# Reshaping a minibinder around a tryptophan in a DUF192 protein

A tryptophan sits in a loop of our target, a DUF192 domain-containing protein from Nitrosomonadaceae. It offers a partner both a broad ring to lean on and a backbone to hydrogen-bond with.

Target sequence: MLRSLSIAIFVLLLPAQACADTPAPPPVITLRILDHTLTAEIAHTPAAREKGLMHRSALEQNRGMLFIFPTVDIYGMWMLNTAIPLSVAFLDEQGIILNIANMAPFSTVPHYSAKPAKYALEMNLGWFTEKGITVGHQAHGLDQAPVAE

Starting 70-residue minibinder: QLAPWVDNPTEETYEILEKSYEEEKKEYEEKKASGESSEEELEEMEINLKLMKKQLELMKEKLEKQEAQQ

Backbone model:
């Protein structure tokens, strides 16, 4: 009589707690201007708008930041503590580009919207020109944007 | 990043912007005198300088109110 010895392997599967230990990623929005798609980090709070892209070493291709202002007004953007060369497009409430400015790293000379703006979109320097994007073109996808605080 | 003129000025950000204003104003006067710049470029610089000055005035007013309340 040979009885096979059954080894019960007790495998303790520890629950994955990666969600509890992992910080939430920054909120992002997908926008489209002409036939060009971009992914923007969202700056809709006072702290996020003040910080912007400070202390960043690079932006990936077709990545940027969408600033969402609490009111439609003339806004200035500057490059305090900002090493990445940027272009900014100021947008009205419909996402129409009002003006585009090129911003030198670390410059504290503000670049103002030409008209009252609701949004500013920062991309790598020259991104708008490279894509053939200019004043009067429209950013689509803003209906998914959060309300500014 | 948003320039901090609307919500929360500090003496440091005021001094930084004031220095930038004086440097930009000097550059404008030099370009105007040299004749190297287009009328359109000079008009754009003039508009920007007016906005910077307005921003500095608003920041100063807020800073003075903050100091008077302490």

Nothing here was measured: both the structures and the outcomes were computed predictions.

That tryptophan is the target's Trp78. In the starting model, the binder's N-terminal loop ran alongside it, with Gln1, Leu2 and Ala3 pairing backbone to backbone with target Trp78, Arg49 and Gly76, respectively. The binder's first helix lay against target Trp78, Thr108, Val109 and Pro110, and its second gathered around target Tyr112.

At each step, a script chose mutations and applied them to the reference, the best design so far. They were carried forward only if the prediction improved.

## Step 1: p.Ala3Leu + p.Thr13Tyr + p.Ser20Tyr

With p.Ala3Leu + p.Thr13Tyr + p.Ser20Tyr, the design was likely a far poorer binder than the reference. It could not be placed reliably on the target. Binder Ser20 had hydrogen-bonded to target Thr108, where a bulky tyrosine may not have fitted, but no single mutation could be blamed.

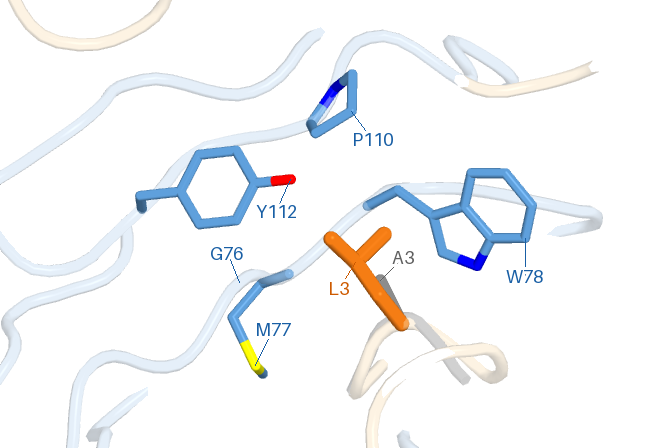
The p.Ala3Leu site, with the old side chain gray, the new one orange, and target residues including Gly76, Trp78 and Pro110 blue. Each close-up shows one of several predicted models, with close polar atoms joined by dashes; the text goes by what most predictions agree on, which may be fewer bonds.

## Step 2: p.Ala3Leu + p.Ser20Thr

Next came p.Ala3Leu + p.Ser20Thr, and predicted affinity improved, making this the reference. Binder Leu3 kept alanine's backbone bond and its contacts with target Gly76, Trp78 and Pro110, while its longer side chain also reached Tyr112. Binder Thr20 still hydrogen-bonded to target Thr108, trading serine's bond to that residue's backbone for packing. Binder Asp7 also gained a salt bridge to target Arg49.

Both mutations added nonpolar surface, and either may have helped. In hindsight, the tyrosines were the likelier problem in step 1.

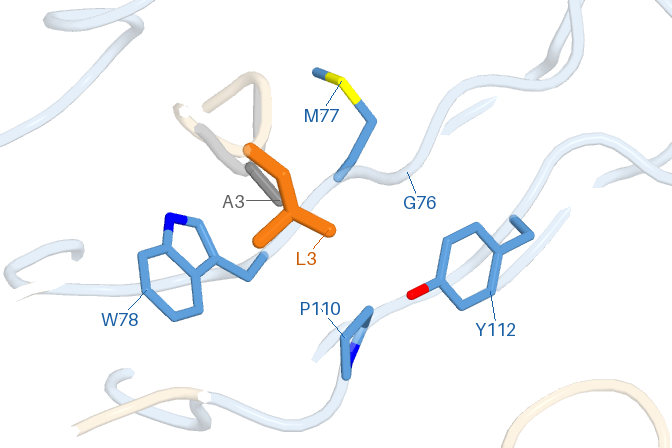
The p.Ala3Leu site among target Gly76, Trp78, Pro110 and Tyr112.

## Step 3: p.Leu2Phe + p.Leu3Gln + p.Leu51Lys + p.Met52Arg

Together, p.Leu2Phe + p.Leu3Gln + p.Leu51Lys + p.Met52Arg likely made the binder much looser. No trustworthy complex emerged. Binder Leu3, Leu51 and Met52 had all touched target Tyr112, so surrounding that ring with polar and charged groups was one plausible cause.

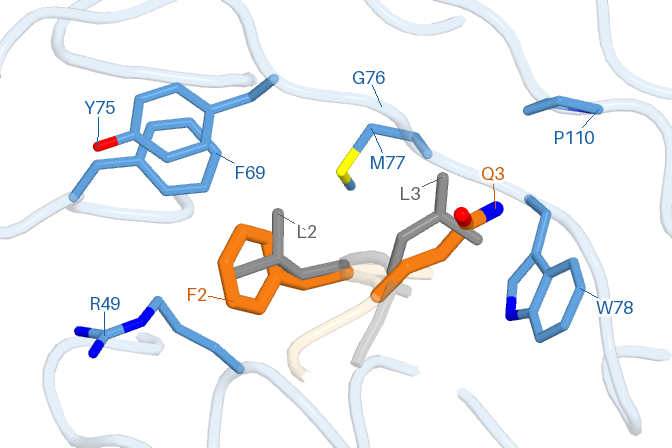
The p.Leu2Phe and p.Leu3Gln sites with target Arg49, Phe69, Tyr75 and Trp78.

## Step 4: p.Leu17Arg + p.Glu24Leu + p.Gln55Arg

Versus the reference, p.Leu17Arg + p.Glu24Leu + p.Gln55Arg was predicted to bind far worse. The binder's placement was again too uncertain to read. Its Leu17 had rested on target Trp78 and Pro110, and its Gln55 had hydrogen-bonded to target Tyr112. Long, charged arginines may have suited those spots poorly.

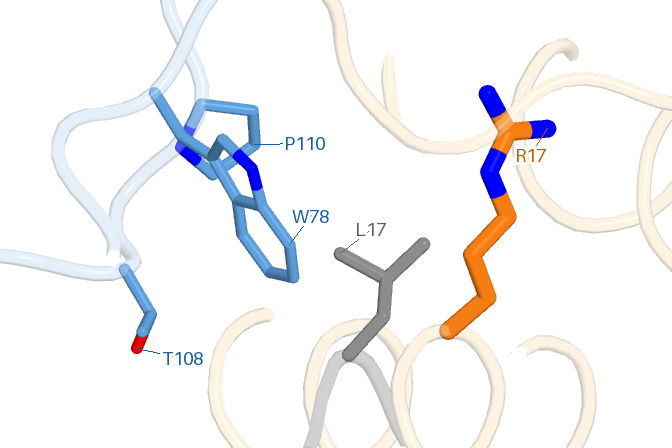
The p.Leu17Arg site beside target Trp78, Thr108 and Pro110.

## Step 5: p.Asp7Glu + p.Ser37Thr

The bottom line on p.Asp7Glu + p.Ser37Thr was that predicted binding was about the same, so neither was kept. Like aspartate, binder Glu7 touched target Pro46 and paired its charge with Arg49. Binder position 37, in a loop, had no lasting target contact in either form.

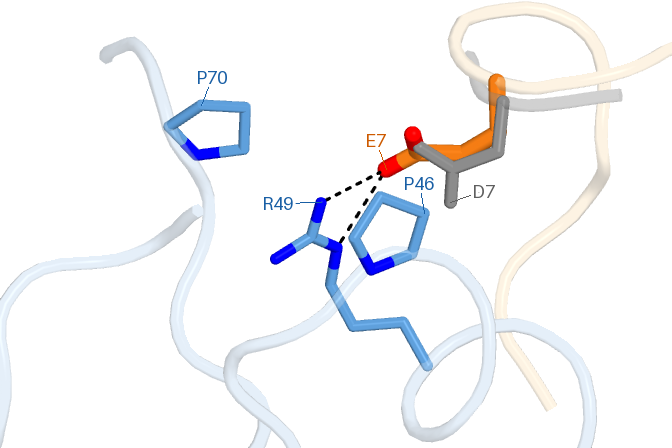
The p.Asp7Glu site with target Pro46, Arg49 and Pro70.

## Step 6: p.Asp7His + p.Leu51Tyr

The binder with p.Asp7His + p.Leu51Tyr was a much weaker predicted hit than the reference. Its His7 stayed against target Pro46 but lost the salt bridge to Arg49. Its Tyr51 kept leucine's contact with target Tyr112 and added Ile74. The missing negative charge was a natural suspect, though the larger ring could also have mattered.

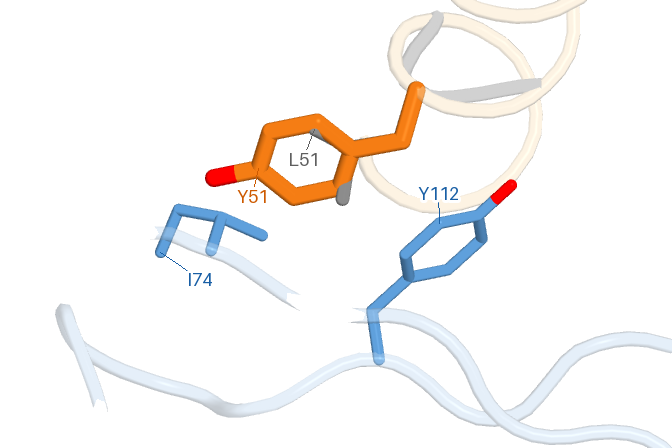
The p.Leu51Tyr site beside target Ile74 and Tyr112.

## Step 7: p.Asp7Glu + p.Gln55His + p.Glu61Lys

Putting p.Asp7Glu + p.Gln55His + p.Glu61Lys in the binder likely left it on par with the reference. Binder Glu7 held the salt bridge but left target Pro46. Binder His55 preserved glutamine's hydrogen bond to target Tyr112 and also lay against it, while position 61 stayed clear of the target. None was carried forward.

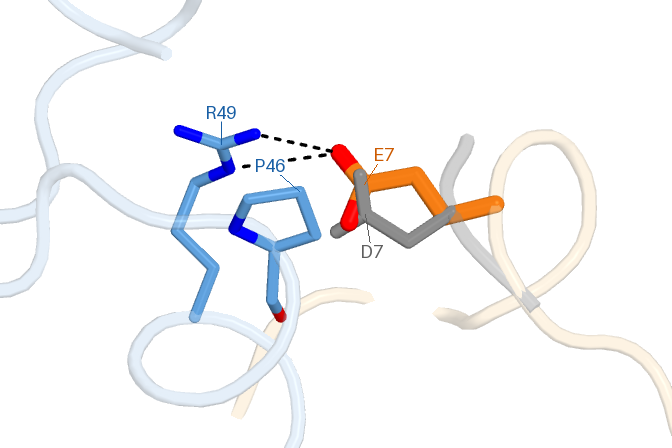
The p.Asp7Glu site with target Pro46 and Arg49.

## Step 8: p.Trp5Tyr + p.Asn48Gln

After p.Trp5Tyr + p.Asn48Gln, predicted affinity was maintained, and the reference stood. Binder Trp5 had only grazed target Ile74, whereas Tyr5 hydrogen-bonded to its backbone. Binder Gln48 stayed on target Tyr112 but lost asparagine's bond to the Pro110 backbone. Gain and loss may have cancelled.

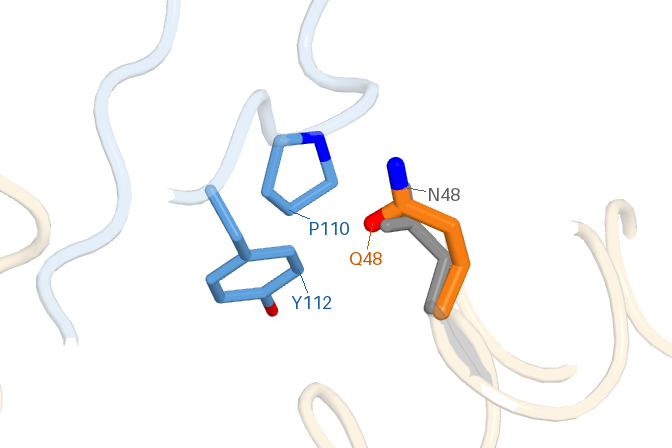
The p.Asn48Gln site beside target Pro110 and Tyr112.

## Step 9: p.Leu3Tyr + p.Val6Lys + p.Thr20Ser + p.Ala68Glu

The set p.Leu3Tyr + p.Val6Lys + p.Thr20Ser + p.Ala68Glu likely made a far looser binder. Its Tyr3 lacked leucine's contact with target Tyr112, and its Ser20 lost the hydrogen bond to target Thr108. Binder Lys6 formed a salt bridge with target Asp73, but binder Asp7 left its own partner and ended up near that same acid. The new charge pair may have cost more than it returned.

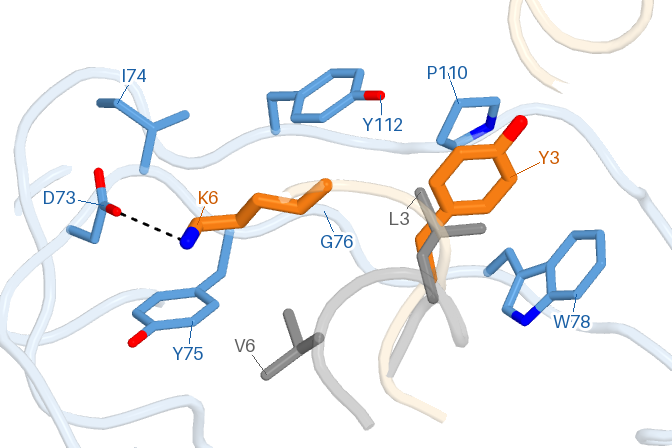
The p.Leu3Tyr and p.Val6Lys sites with target Asp73, Tyr75, Trp78 and Tyr112.

## Step 10: p.Gln1Trp + p.Ile16Met

Compared with the reference, p.Gln1Trp + p.Ile16Met was modelled to bind far worse. Binder Trp1 touched target Met77 and Trp78, but lost glutamine's backbone pairing with Trp78 and its contacts with Glu50 and Met54. Binder Met16 lost target Thr108, and Leu3 slipped off target Tyr112. A large ring at the terminus may have unseated the loop.

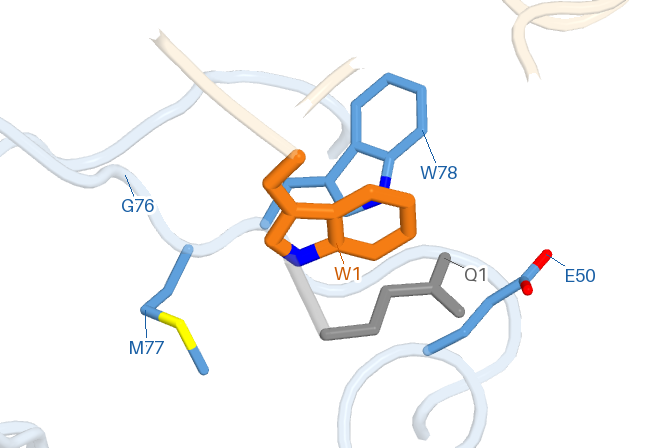
The p.Gln1Trp site with target Glu50, Met77 and Trp78, the old binder overlaid on the new pose.

## Step 11: p.Leu2Gln + p.Asp7Met + p.Thr20Gln + p.Asn48Tyr

The verdict on p.Leu2Gln + p.Asp7Met + p.Thr20Gln + p.Asn48Tyr was much poorer predicted binding. Binder Gln2 gained a hydrogen bond to target Arg49 but gave up leucine's packing against Tyr75 and Met77. The binder's uncharged Met7 could not keep the salt bridge. Its Gln20 and Tyr48 retained their predecessors' contacts, which pointed suspicion toward the loop mutations.

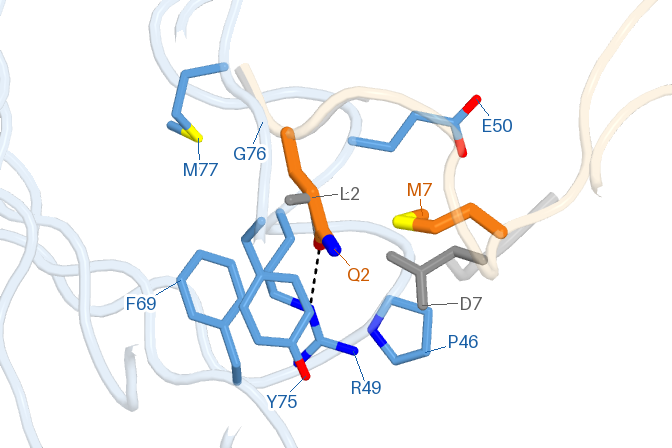
The p.Leu2Gln and p.Asp7Met sites with target Pro46, Arg49, Tyr75 and Met77.

## Step 12: p.Asp7Val + p.Leu17Ser + p.Met52Val

Carrying p.Asp7Val + p.Leu17Ser + p.Met52Val, the binder was computed to be a far weaker hit. Its Val7 lost the salt bridge, and its small, polar Ser17 no longer reached target Trp78 or Pro110. Binder Thr13 and Ile16 also came off that tryptophan, so a loosened first helix may have contributed. Binder Val52 kept methionine's partners, target Pro110 and Tyr112.

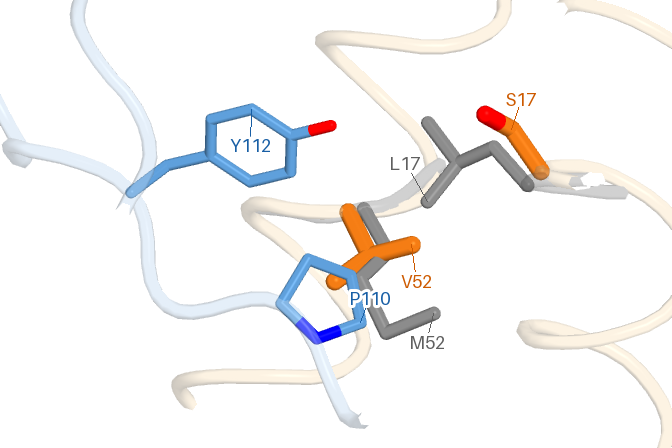
The p.Met52Val and p.Leu17Ser sites with target Pro110 and Tyr112, the old binder overlaid on the new pose.

## Step 13: p.Leu3Phe + p.Gln55His

With p.Leu3Phe + p.Gln55His, the binder was likely level with the reference, which stayed. Binder Phe3 held target Gly76 and Trp78 but lost Pro110 and Tyr112, while binder His55 again added packing against Tyr112. Either phenylalanine was tolerated or the histidine offset its cost.

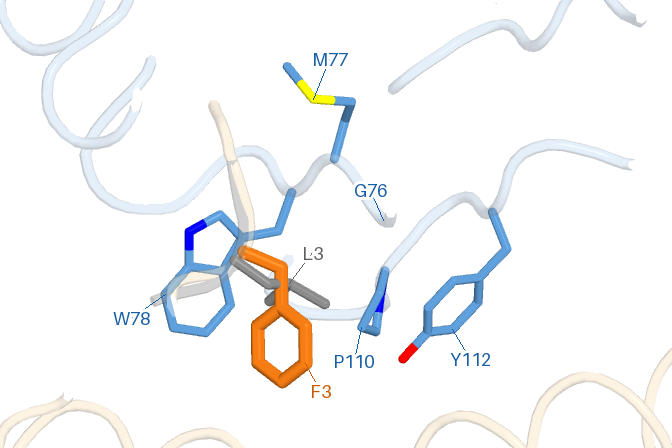
The p.Leu3Phe site among target Gly76, Trp78, Pro110 and Tyr112.

## Step 14: p.Asp7Glu + p.Asn48Leu + p.Gln55His

Next came p.Asp7Glu + p.Asn48Leu + p.Gln55His, and computed affinity improved, giving a new reference. Binder Leu48 exchanged asparagine's hydrogen bond to target Pro110 for nonpolar contact and stayed on Tyr112. Binder His55 both bonded to and leaned on that tyrosine, and Glu7 kept the salt bridge. Binder Gln1 gained a hydrogen bond to the backbone of target Leu53.

The mutations at 7 and 55 had appeared together without benefit in step 7. That hinted that leucine suited the proline and tyrosine rings, although it was never tested alone.

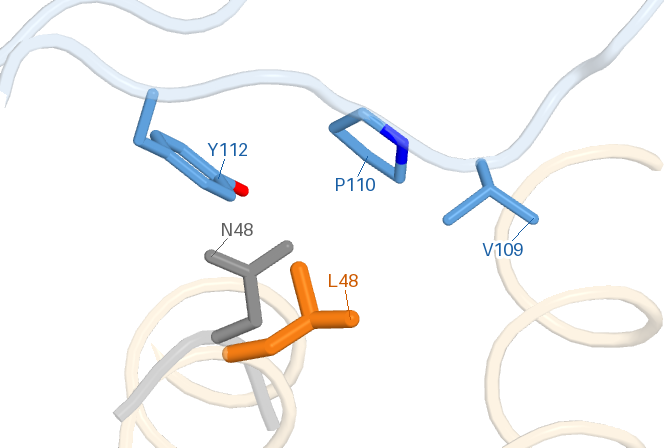
The p.Asn48Leu site with target Val109, Pro110 and Tyr112.

## Step 15: p.Trp5Val + p.Val6Gly + p.Glu27Lys + p.Glu61Lys

Together, p.Trp5Val + p.Val6Gly + p.Glu27Lys + p.Glu61Lys likely made the binder tighter, and all were carried forward. Binder Trp5 had skimmed target Asp73 and Ile74, and Val6 had rested on target Tyr75. Neither replacement engaged the target steadily, nor did the new lysines in the helices. Binder Pro4 picked up target Glu50, but the contacts did not really explain the gain.

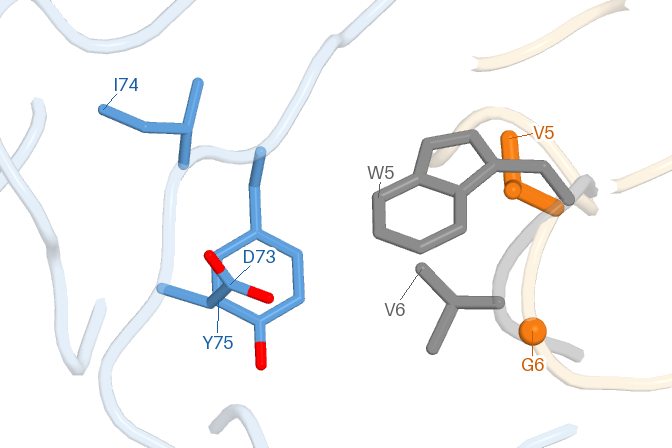
The p.Trp5Val and p.Val6Gly sites with target Asp73, Ile74 and Tyr75.

## Step 16: p.Leu3Val + p.Glu7Asp + p.Glu24Asn + p.Met52Glu

Against the reference, p.Leu3Val + p.Glu7Asp + p.Glu24Asn + p.Met52Glu was expected to bind far worse. The binder's shorter Val3 missed target Pro110 and Tyr112, its charged Glu52 also lost Pro110, and its Asn24 left target Val109. Binder Asp7 kept the salt bridge, so thinner coverage of this nonpolar patch seemed the likelier cause.

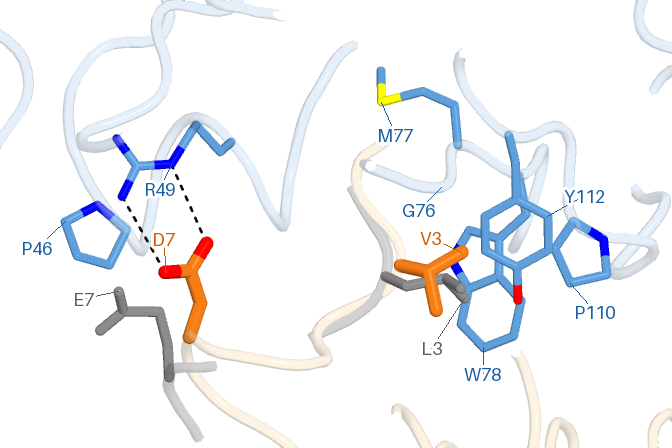
The p.Leu3Val and p.Glu7Asp sites with target Arg49, Trp78, Pro110 and Tyr112.

## Step 17: p.Leu3His + p.Glu7Trp

The upshot of p.Leu3His + p.Glu7Trp was poorer predicted binding. Binder His3 lost the backbone bond to target Gly76 and only brushed that loop. Binder Trp7 touched target Glu50 instead of Pro46 and Arg49. Losing either the leucine's fit or the salt bridge could have accounted for the decline.

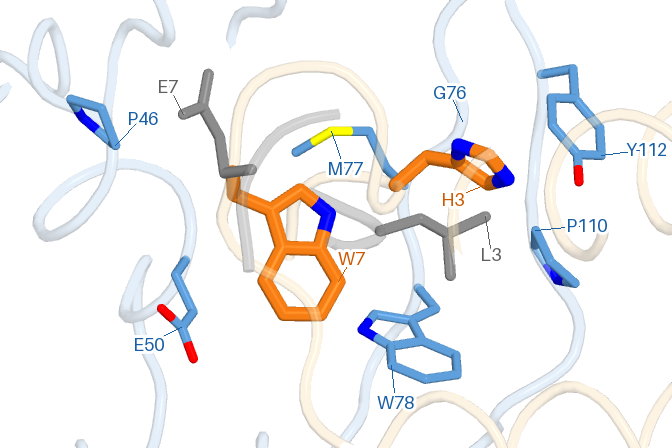
The p.Leu3His and p.Glu7Trp sites with target Pro46, Glu50, Gly76 and Trp78.

## Step 18: p.Leu48Trp + p.His55Phe

The binder with p.Leu48Trp + p.His55Phe was a weaker predicted hit than the reference. Both positions still touched target Tyr112, but phenylalanine, having no ring nitrogen, could not make histidine's hydrogen bond. That loss, or the tryptophan's bulk, may have been responsible.

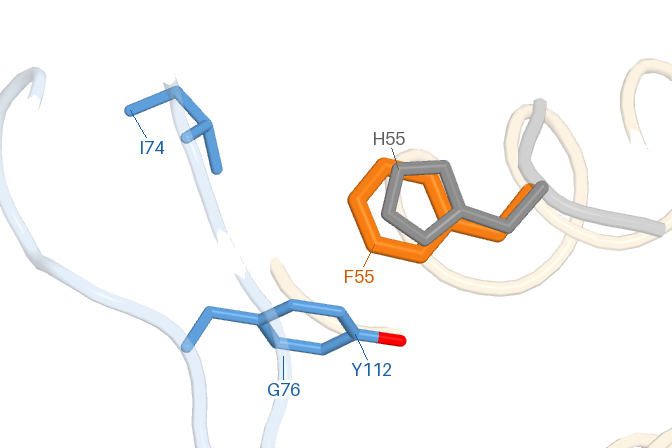
The p.His55Phe site with target Ile74, Gly76 and Tyr112.

## Step 19: p.Leu2Lys + p.Glu24Lys + p.Leu48Ile

With p.Leu2Lys + p.Glu24Lys + p.Leu48Ile, the design was likely a far poorer binder than the reference. Binder Lys2 kept its backbone bond but lost target Met77, and its positive charge may have been unwelcome beside target Arg49 and Phe69. Binder Lys24 and Ile48 retained only glancing contact with target Val109 and Tyr112, respectively.

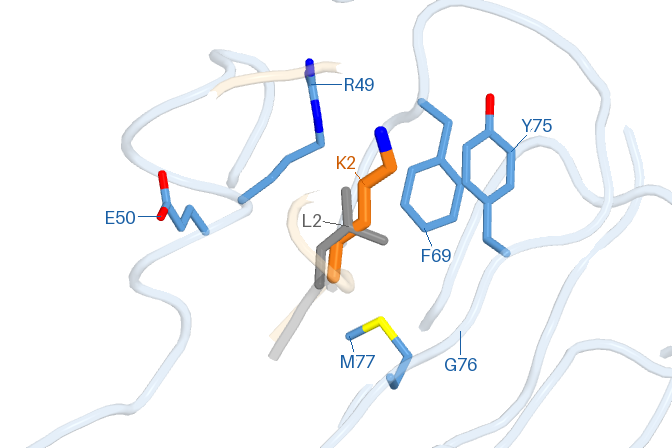
The p.Leu2Lys site among target Arg49, Phe69, Tyr75 and Met77.

## The final design

The best design came from step 15 and was predicted to bind far better than the start. It carried p.Ala3Leu + p.Trp5Val + p.Val6Gly + p.Asp7Glu + p.Ser20Thr + p.Glu27Lys + p.Asn48Leu + p.Gln55His + p.Glu61Lys.

Final sequence: QLLPVGENPTEETYEILEKTYEEEKKKYEEKKASGESSEEELEEMEILLKLMKKHLELMKKKLEKQEAQQ

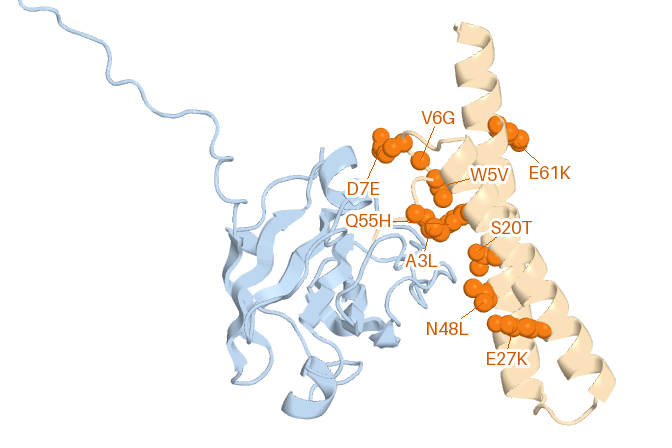
The whole final complex, with the target pale blue, the binder pale orange, and side chains that differ from the start as orange spheres.

## What this target wants from a binder

Mutations always came in groups, so preferences at single positions remain inferences.

The predictions favored an N-terminal loop paired with the backbone of target Arg49, Gly76 and Trp78, carrying glutamine at binder position 1 and leucines at 2 and 3. They also favored an acid at binder position 7, facing target Arg49. Aspartate and glutamate both made that salt bridge, and every design without it fared worse.

On the first helix, they favored nonpolar Ile16 and Leu17 over target Trp78, the small hydroxyl-bearing Thr20 at target Thr108, and Glu24 reaching target Val109. On the second, they favored Leu48, Leu51 and Met52 around target Tyr112, with a hydrogen-bonding side chain such as histidine at 55. Binder positions 5 and 6 did not need large side chains.

The predictions argued against a bulky ring at binder position 1, against polar or charged replacements at 2, 3, 17 and 52, and against giving up the hydrogen bond to target Tyr112.